Tuning a helical minibinder against a carboxymuconolactone decarboxylase-like protein

The starting design is a 78-residue minibinder that rests all three of its helices against the target, a bacterial carboxymuconolactone decarboxylase-like domain-containing protein. All structures and binding effects here are computed, not measured.

Target sequence: MQENLKTPRIPLLSADEIAKIGAEAGIPPELQDRNIFRVLFQSPRVAKALQGLLYAQLFGSAFDGRLRELVIMRIGWQTNCEYEWVQHWYTALKAFGCTEQDLLEVRNWQASTHLGAAEKAVLAATDEVISTGTISDETWARCEQYLEGTEARLELVFAIATWQAVSLMLRSLKVPVEADTPSWPPDGRSPQDFAGGVGR

Starting design: GWEEVEDAVIDKFVESIKEAAEVSGNEELFPKTTKFIKKYAKEFRKEVSKGDYSQEEIDELTELFIKSLRRIFGGMFS

In silico complex, binder last:
């Protein structure tokens, strides 16, 4: 049961409250109903700084947007963060050139015959940071093979660190997915369902 | 028709993104965001044009388009 994920530890701002703060913070009115904003912008100065960091990576980065979305999706999966998986499923698919097969196979990328060497390198780096807090020399060398230039390589690390922090905040604060949002797209199966033993 | 409604929704959303980018100090990123919105709108229009939809079905598709746009660009700010 996801009951504890429906009761955020910091109550959501009302629509009127987030509208006032959002105008100052640069949240488009059409996105102000996002529960992440309704929680985090109760500390508006810090939340605005985080939003700026996210926005800079999503649109101004040297790190390939498709690869970055696979990293974000893998973090959501590995940390069991439904909010992160849901929010980026549609963005990855519609805005950053991921296919549905790309995103589905993030769930078990090591077994994928669809994902290529570049994808597997950044996903390995992602898993290693989640599990050990760093990237091994072997995995780093593989990332360098596919990421040209210092800025792209730094931005891989920025993305892993940043979206882990986002995942930690969302889970620690129990930020719920918005109402009427499909759970764990596309099939409703969670990381726990995969850990439960049947591979469907 | 629904095309005029869709265009008005797109224009309003694009202006909201522009204003948000200006307020947040991210004006240089606005053109990329606008490009993605317009590309998605063009793809949606092609899918609606493929069918003989009743007005009720067009209204439902327009509502889904607005919801999808909010989802797609929710991840771009989170």
């Amino acid at each position: 049961m996801q009951e504890n994920l429906k009761t955020p530890r910091i109550p959501l701002l009302s629509a009127d409250e987030i509208a006032k703060i959002g105008a100052e913070a640069g949240i488009p009115p059409e996105l102000q109903d996002r529960n992440i904003f309704r929680v985090l912008f109760q500390s508006p100065r810090v939340a605005k700084a985080l939003q700026g960091l996210l926005y800079a990576q999503l649109f101004g980065s040297a790190f390939d947007g498709r690869l970055r979305e696979l990293v974000i999706m893998r973090i959501g999966w590995q940390t069991n963060c439904e909010y992160e998986w849901v929010q980026h499923w549609y963005t990855a698919l519609k805005a950053f050139g991921c296919t549905e097969q790309d995103l589905l196979e993030v769930r078990n990328w090591q077994a994928s015959t669809h994902l290529g060497a570049a994808e597997k390198a950044v996903l390995a780096a992602t898993d290693e940071v989640i599990s050990t807090g760093t990237i091994s020399d072997e995995t780093w060398a593989r990332c360098e093979q596919y990421l040209e230039g210092t800025e792209a390589r730094l931005e891989l690390v920025f993305a892993i660190a940043t979206w882990q922090a986002v995942s930690l905040m969302l889970r620690s604060l129990k930020v719920p997915v918005e109402a009427d949002t499909p759970s764990w797209p596309p099939d409703g199966r969670s990381p726990q369902d995969f850990a439960g033993g049947v591979g469907r | 028709g629904w095309e005029e409604v869709e265009d008005a929704v797109i224009d309003k959303f694009v202006e909201s993104i522009k204003e948000a980018a200006e307020v947040s100090g991210n004006e240089e990123l606005f053109p990329k965001t606008t490009k993605f919105i317009k590309k998605y709108a063009k793809e949606f229009r092609k899918e609606v044009s493929k069918g003989d939809y009743s007005q009720e079905e067009i209204d439902e598709l327009t509502e889904l388009f607005i919801k999808s746009l909010r989802r797609i660009f929710g991840g771009m700010f989170s």

Helix 1 of the binder lies along target Gly26, Pro28 and Glu30. Helix 2 covers target Tyr55 and Phe59, with Thr33 hydrogen bonded to the tyrosine. Helix 3 sets Ile72 against target Tyr90 and Lys94, and Phe77 among target Leu31, Phe37 and Tyr55. Target residues are always labelled as such; all others are the binder's. Each step is compared with the baseline, the best design so far.

1. Bottom line on valine 23 to threonine with asparagine 26 to methionine: predicted binding is about the same. Thr23, on helix 1, gains a backbone hydrogen bond to target Lys48, and Met26, on helix 2, spreads from target Tyr55 onto Gly52 and Ala56. The extra contact brings no clear benefit, so neither is kept.

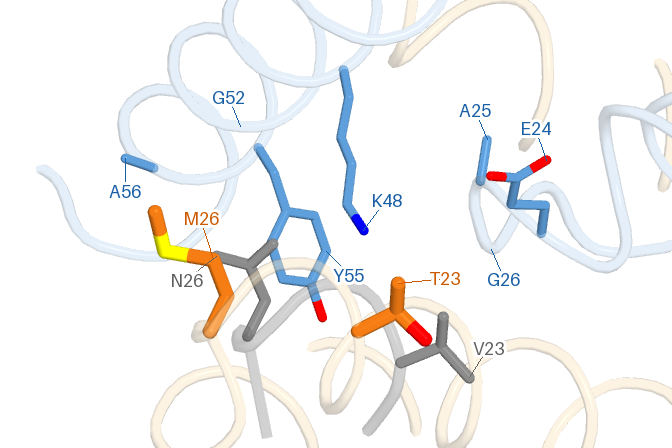
Valine 23 to threonine and asparagine 26 to methionine near target Lys48 and Tyr55, with old side chains gray, new ones orange and target residues blue. Dashes in these pictures mark polar contacts in a single prediction; the text goes by what most predictions agree on, which may be fewer bonds.

2. Alanine 21 to methionine with phenylalanine 77 to isoleucine is probably a neutral change, as modelled. Met21 reaches from helix 1 to target Tyr55, which alanine only grazes, but the smaller Ile77 loses target Leu31, and Thr33 loses its hydrogen bond. These may cancel out. The baseline stays.

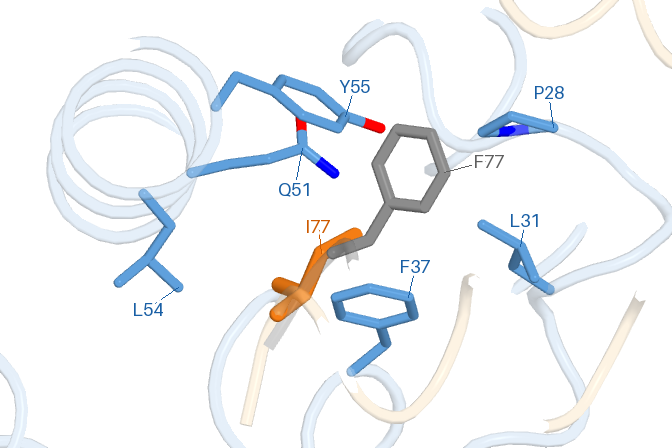
Phenylalanine 77 to isoleucine among target Leu31, Phe37 and Tyr55.

3. Here is the call for phenylalanine 36 to isoleucine with glycine 75 to tyrosine: predicted binding is flat. Ile36, on helix 2, touches target Phe59 and Phe96 as well as Ala95. Tyr75 gives up glycine's backbone hydrogen bond to target His88 and finds no lasting partner. Neither carries forward.

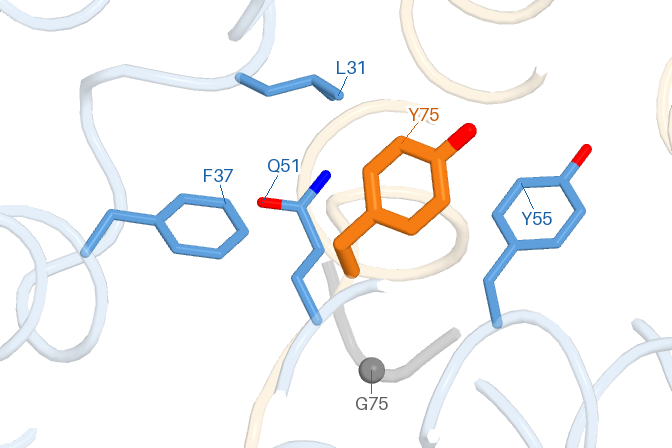
Glycine 75 to tyrosine, with the old binder overlaid on the new pose and target Leu31, Phe37, Gln51 and Tyr55 drawn.

4. Bottom line on asparagine 26 to tyrosine with arginine 71 to glutamine: computed binding is essentially unaffected. Tyr26 hydrogen bonds to the backbone of target Lys48 and Gly52, while the shorter Gln71 stays on target Tyr90 but loses arginine's bond to the target Asp180 backbone. The baseline holds.

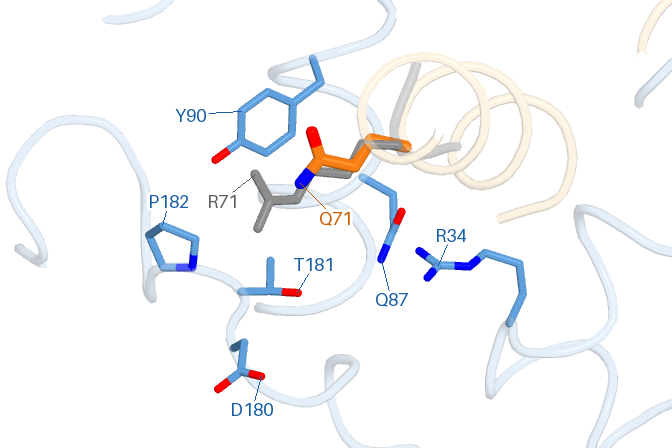
Arginine 71 to glutamine near target Tyr90 and Asp180.

5. Isoleucine 72 to lysine is predicted to make a worse binder, and is dropped. Isoleucine lies against target Tyr90 and Lys94, with its backbone bonded to target Thr91. The lysine variant cannot be placed reliably, so repulsion from target Lys94 is only a plausible guess.

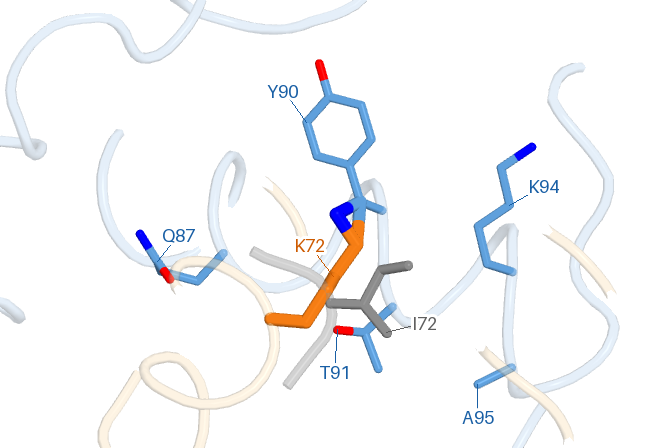
Isoleucine 72 to lysine beside target Tyr90, Thr91 and Lys94.

6. Here is the call for asparagine 26 to leucine: modelled binding is flat. Leucine keeps target Tyr55 and adds target Gly52, suggesting that this position accepts polar and nonpolar side chains alike. Asparagine stays.

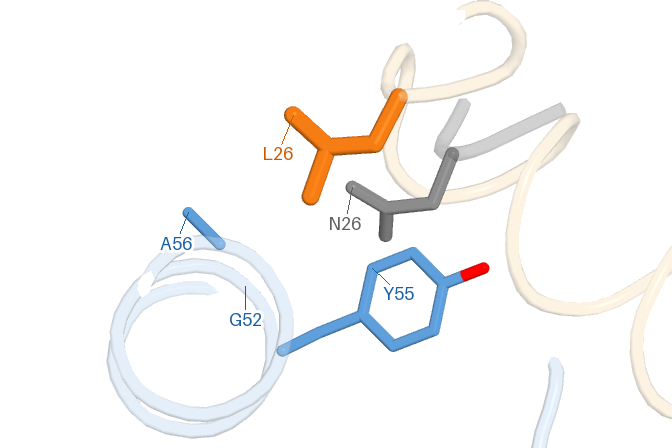
Asparagine 26 to leucine beside target Gly52, Tyr55 and Ala56.

7. Bottom line on leucine 29 to tyrosine with isoleucine 72 to glutamine: little predicted change, so neither is adopted. Tyr29, on helix 2, keeps target Tyr55 and Phe59 and adds target Ala56, though Thr33 loses its hydrogen bond. Gln72 retains isoleucine's partners, which hints that lysine's problem is charge more than polarity.

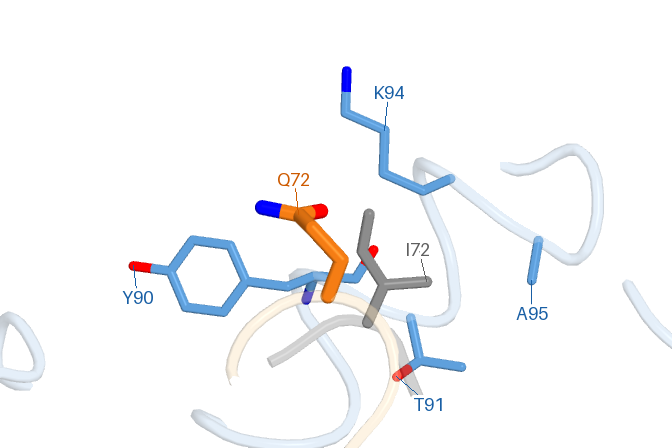
Isoleucine 72 to glutamine beside target Tyr90, Thr91 and Lys94.

8. Alanine 20 to phenylalanine is predicted to make a far better binder. From helix 1, alanine reaches only target Gly26 and Pro28, whereas the ring spans target Pro28, Leu31, Gln51 and Tyr55. Phe77 also picks up target Leu58 and a backbone hydrogen bond to target Gln51. The ring likely fills a largely hydrophobic gap, and this becomes the baseline.

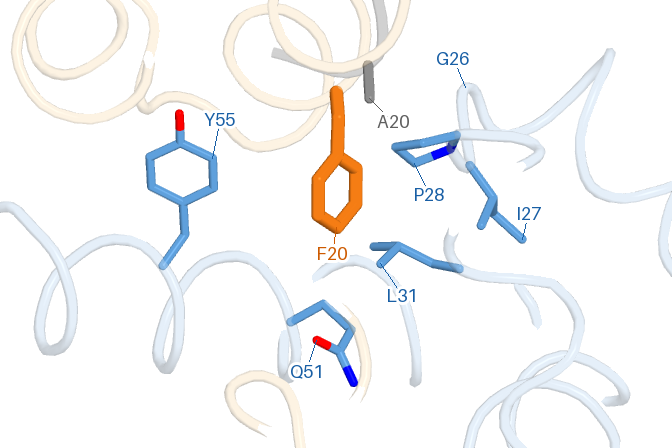
Alanine 20 to phenylalanine among target Pro28, Leu31, Gln51 and Tyr55.

9. Here is the call for phenylalanine 30 to aspartate with isoleucine 72 to lysine: predicted binding is sharply down, and both are discarded. No dependable bound arrangement emerges. Lys72 is already suspect, and although Phe30 only brushes target Tyr55, a charge there might unsettle the binder's own fold.

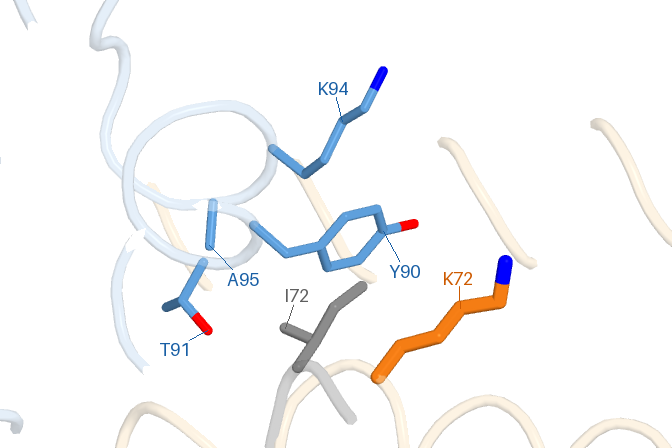
Isoleucine 72 to lysine with target Tyr90, Thr91, Lys94 and Ala95.

10. Bottom line on glutamate 19 to lysine with phenylalanine 36 to leucine: improved predicted binding, and both join the baseline. Lys19 eases away from target Gly26, while Leu36 keeps target Phe59 and Ala95 and adds target Phe96. Leucine may fit this greasy patch better, but the charge reversal on helix 1 could matter too.

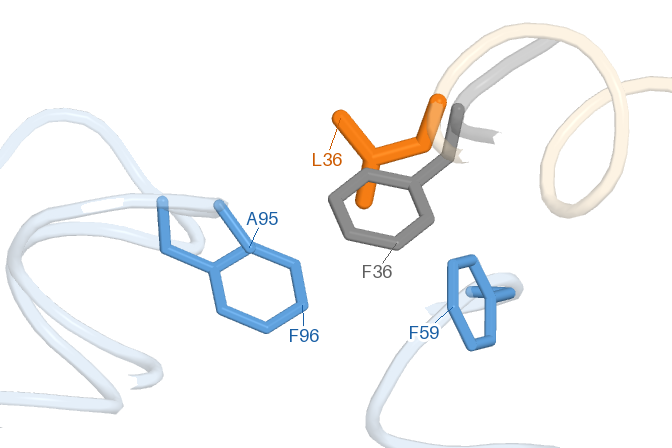
Phenylalanine 36 to leucine against target Phe59, Ala95 and Phe96.

11. Glycine 75 to methionine with phenylalanine 77 to threonine is modelled as a far worse binder. Met75 settles onto target Gln87, His88 and Thr91, which glycine only skims, but Thr77 keeps just target Gln51, losing target Leu31, Phe37, Tyr55 and Leu58. Emptying that hydrophobic pocket is the likelier cause, though the replacements are not separated. Neither is kept.

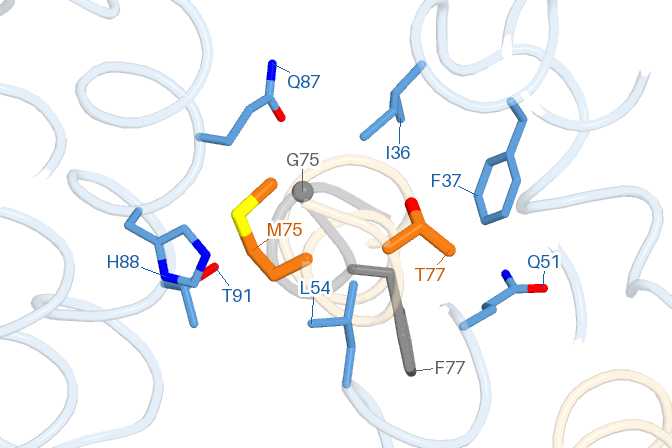
Phenylalanine 77 to threonine and glycine 75 to methionine near target Phe37, Gln51, His88 and Thr91.

12. Here is the call for phenylalanine 20 to alanine with asparagine 26 to valine: computed binding is far down. Ala20 retains only target Pro28, and Val26 touches target Tyr55 and Phe59 but loses a hydrogen bond to the target Gly52 backbone. Given step 8, the missing ring probably dominates. The baseline stands.

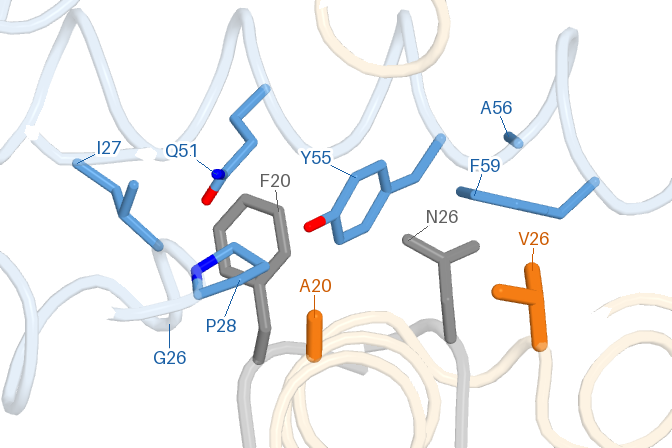
Phenylalanine 20 to alanine and asparagine 26 to valine near target Pro28, Tyr55 and Phe59.

13. Bottom line on glutamate 6 to leucine with tyrosine 40 to glutamine: predicted binding improves, and both carry forward. Gln40, on helix 2, hydrogen bonds to the target Lys94 backbone, where the baseline's tyrosine has no stable contact. Ser68 also gains a bond to target Tyr90. Position 6 has no lasting target contact either way, but leucine could help indirectly through helix 1, so the credit is unresolved.

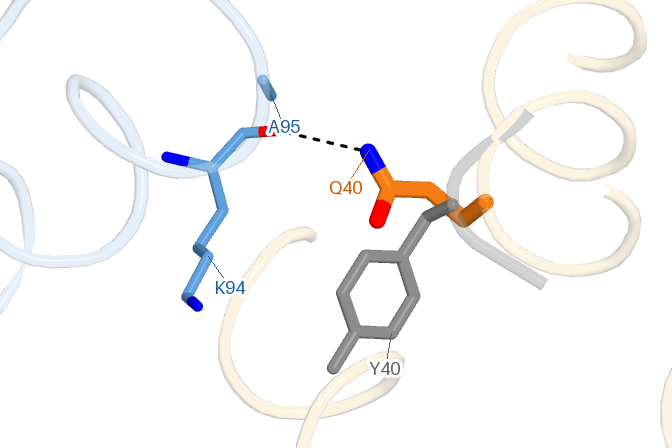
Tyrosine 40 to glutamine beside target Lys94 and Ala95.

14. Serine 24 to histidine is expected to make a far worse binder, and is rejected. Serine, on helix 1, sits lightly by target Gly52 and Tyr55. Histidine presses on target Lys48, Gln51 and Gly52, while Val23 loses target Gly26 and Asn26 loses its hydrogen bond. The bulk seems to wedge its neighbours away.

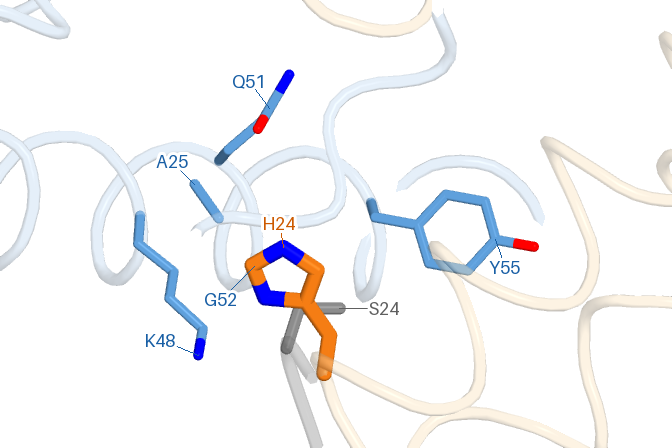
Serine 24 to histidine near target Lys48, Gln51 and Gly52.

15. Here is the call for threonine 33 to phenylalanine with arginine 70 to glutamate: predicted binding is steeply down, so the baseline stays. Phe33 keeps target Phe59 but loses target Tyr55, hydrogen bond included. Glu70, on helix 3, puts a negative charge where arginine meets target Glu30. Either the lost contact or repulsion could be responsible.

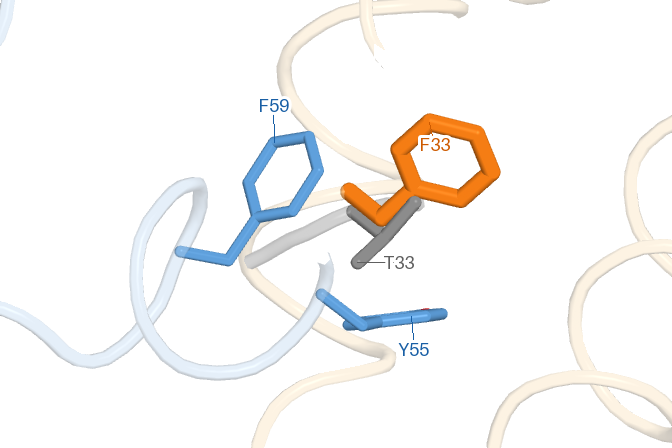
Threonine 33 to phenylalanine beside target Tyr55 and Phe59.

16. Bottom line on phenylalanine 30 to leucine with threonine 33 to valine: much poorer predicted binding, and neither is kept. Valine preserves contact with target Tyr55 and Phe59 but lacks the hydroxyl that bonds to the tyrosine. That may matter, yet steps 2 and 7 lose the same bond without net cost. Leu30, like phenylalanine, hardly meets the target, so disturbed packing within the binder is another possibility.

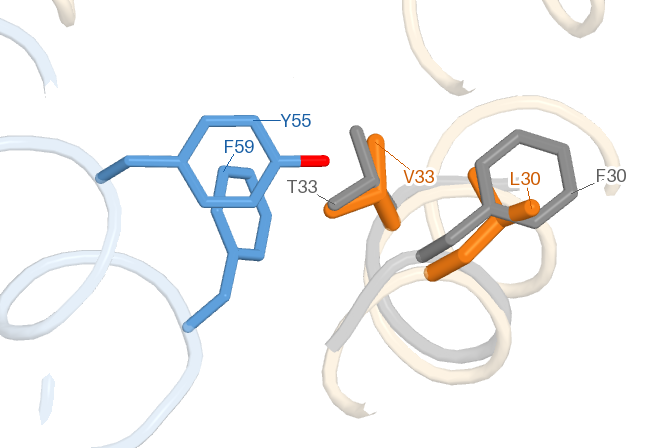
Threonine 33 to valine and phenylalanine 30 to leucine near target Tyr55 and Phe59.

17. Glycine 1 to serine is probably neutral, as computed. Neither residue engages the target from this terminal loop, and glycine stays.

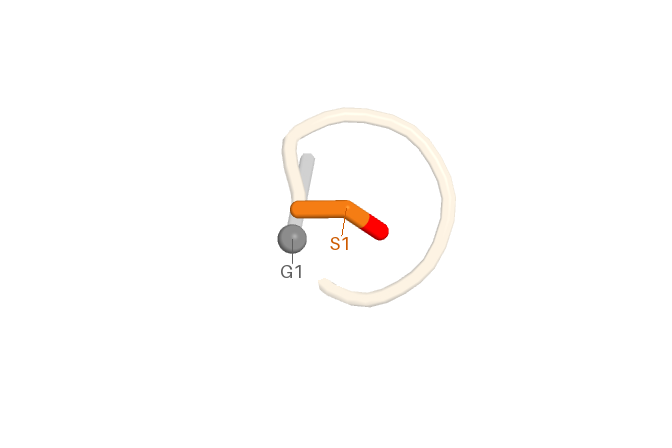
Glycine 1 to serine, with no target residue near enough to draw.

The best design overall comes from step 13 and is predicted to bind far better than the start. It carries Leu6, Lys19, Phe20, Leu36 and Gln40.

Final design: GWEEVLDAVIDKFVESIKKFAEVSGNEELFPKTTKLIKKQAKEFRKEVSKGDYSQEEIDELTELFIKSLRRIFGGMFS

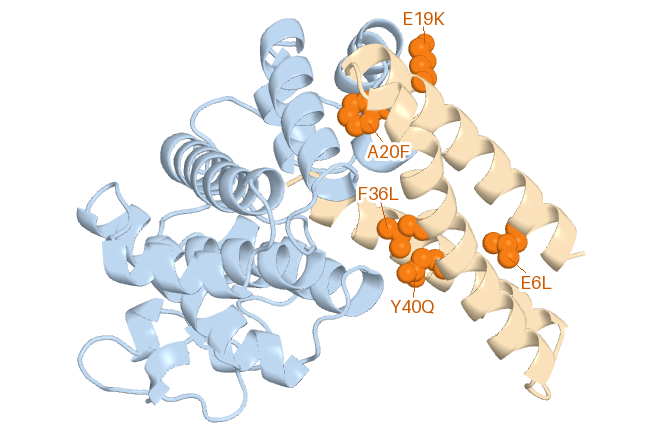
The final complex, with the target pale blue, the binder pale orange and side chains that differ from the start as orange spheres.

For this target, the predictions favor large hydrophobic side chains at binder positions 20 and 77, around target Pro28, Leu31, Phe37 and Tyr55. Phe20 is the only gain traced to a single replacement. At 77, isoleucine appears tolerable and threonine does not, though each is seen only in a pair. Leu36 and Met76 cover target Phe59, while an uncharged residue at 72 suits target Tyr90 and Lys94. Thr33 and Gln40 supply hydrogen bonds, although their individual worth is uncertain, and position 26 looks fairly permissive.

The predictions disfavor bulk at 24, lysine at 72 and small residues at 20 or 77. On the less direct evidence of paired replacements, they also favor leaving Phe30, Thr33 and Arg70 alone.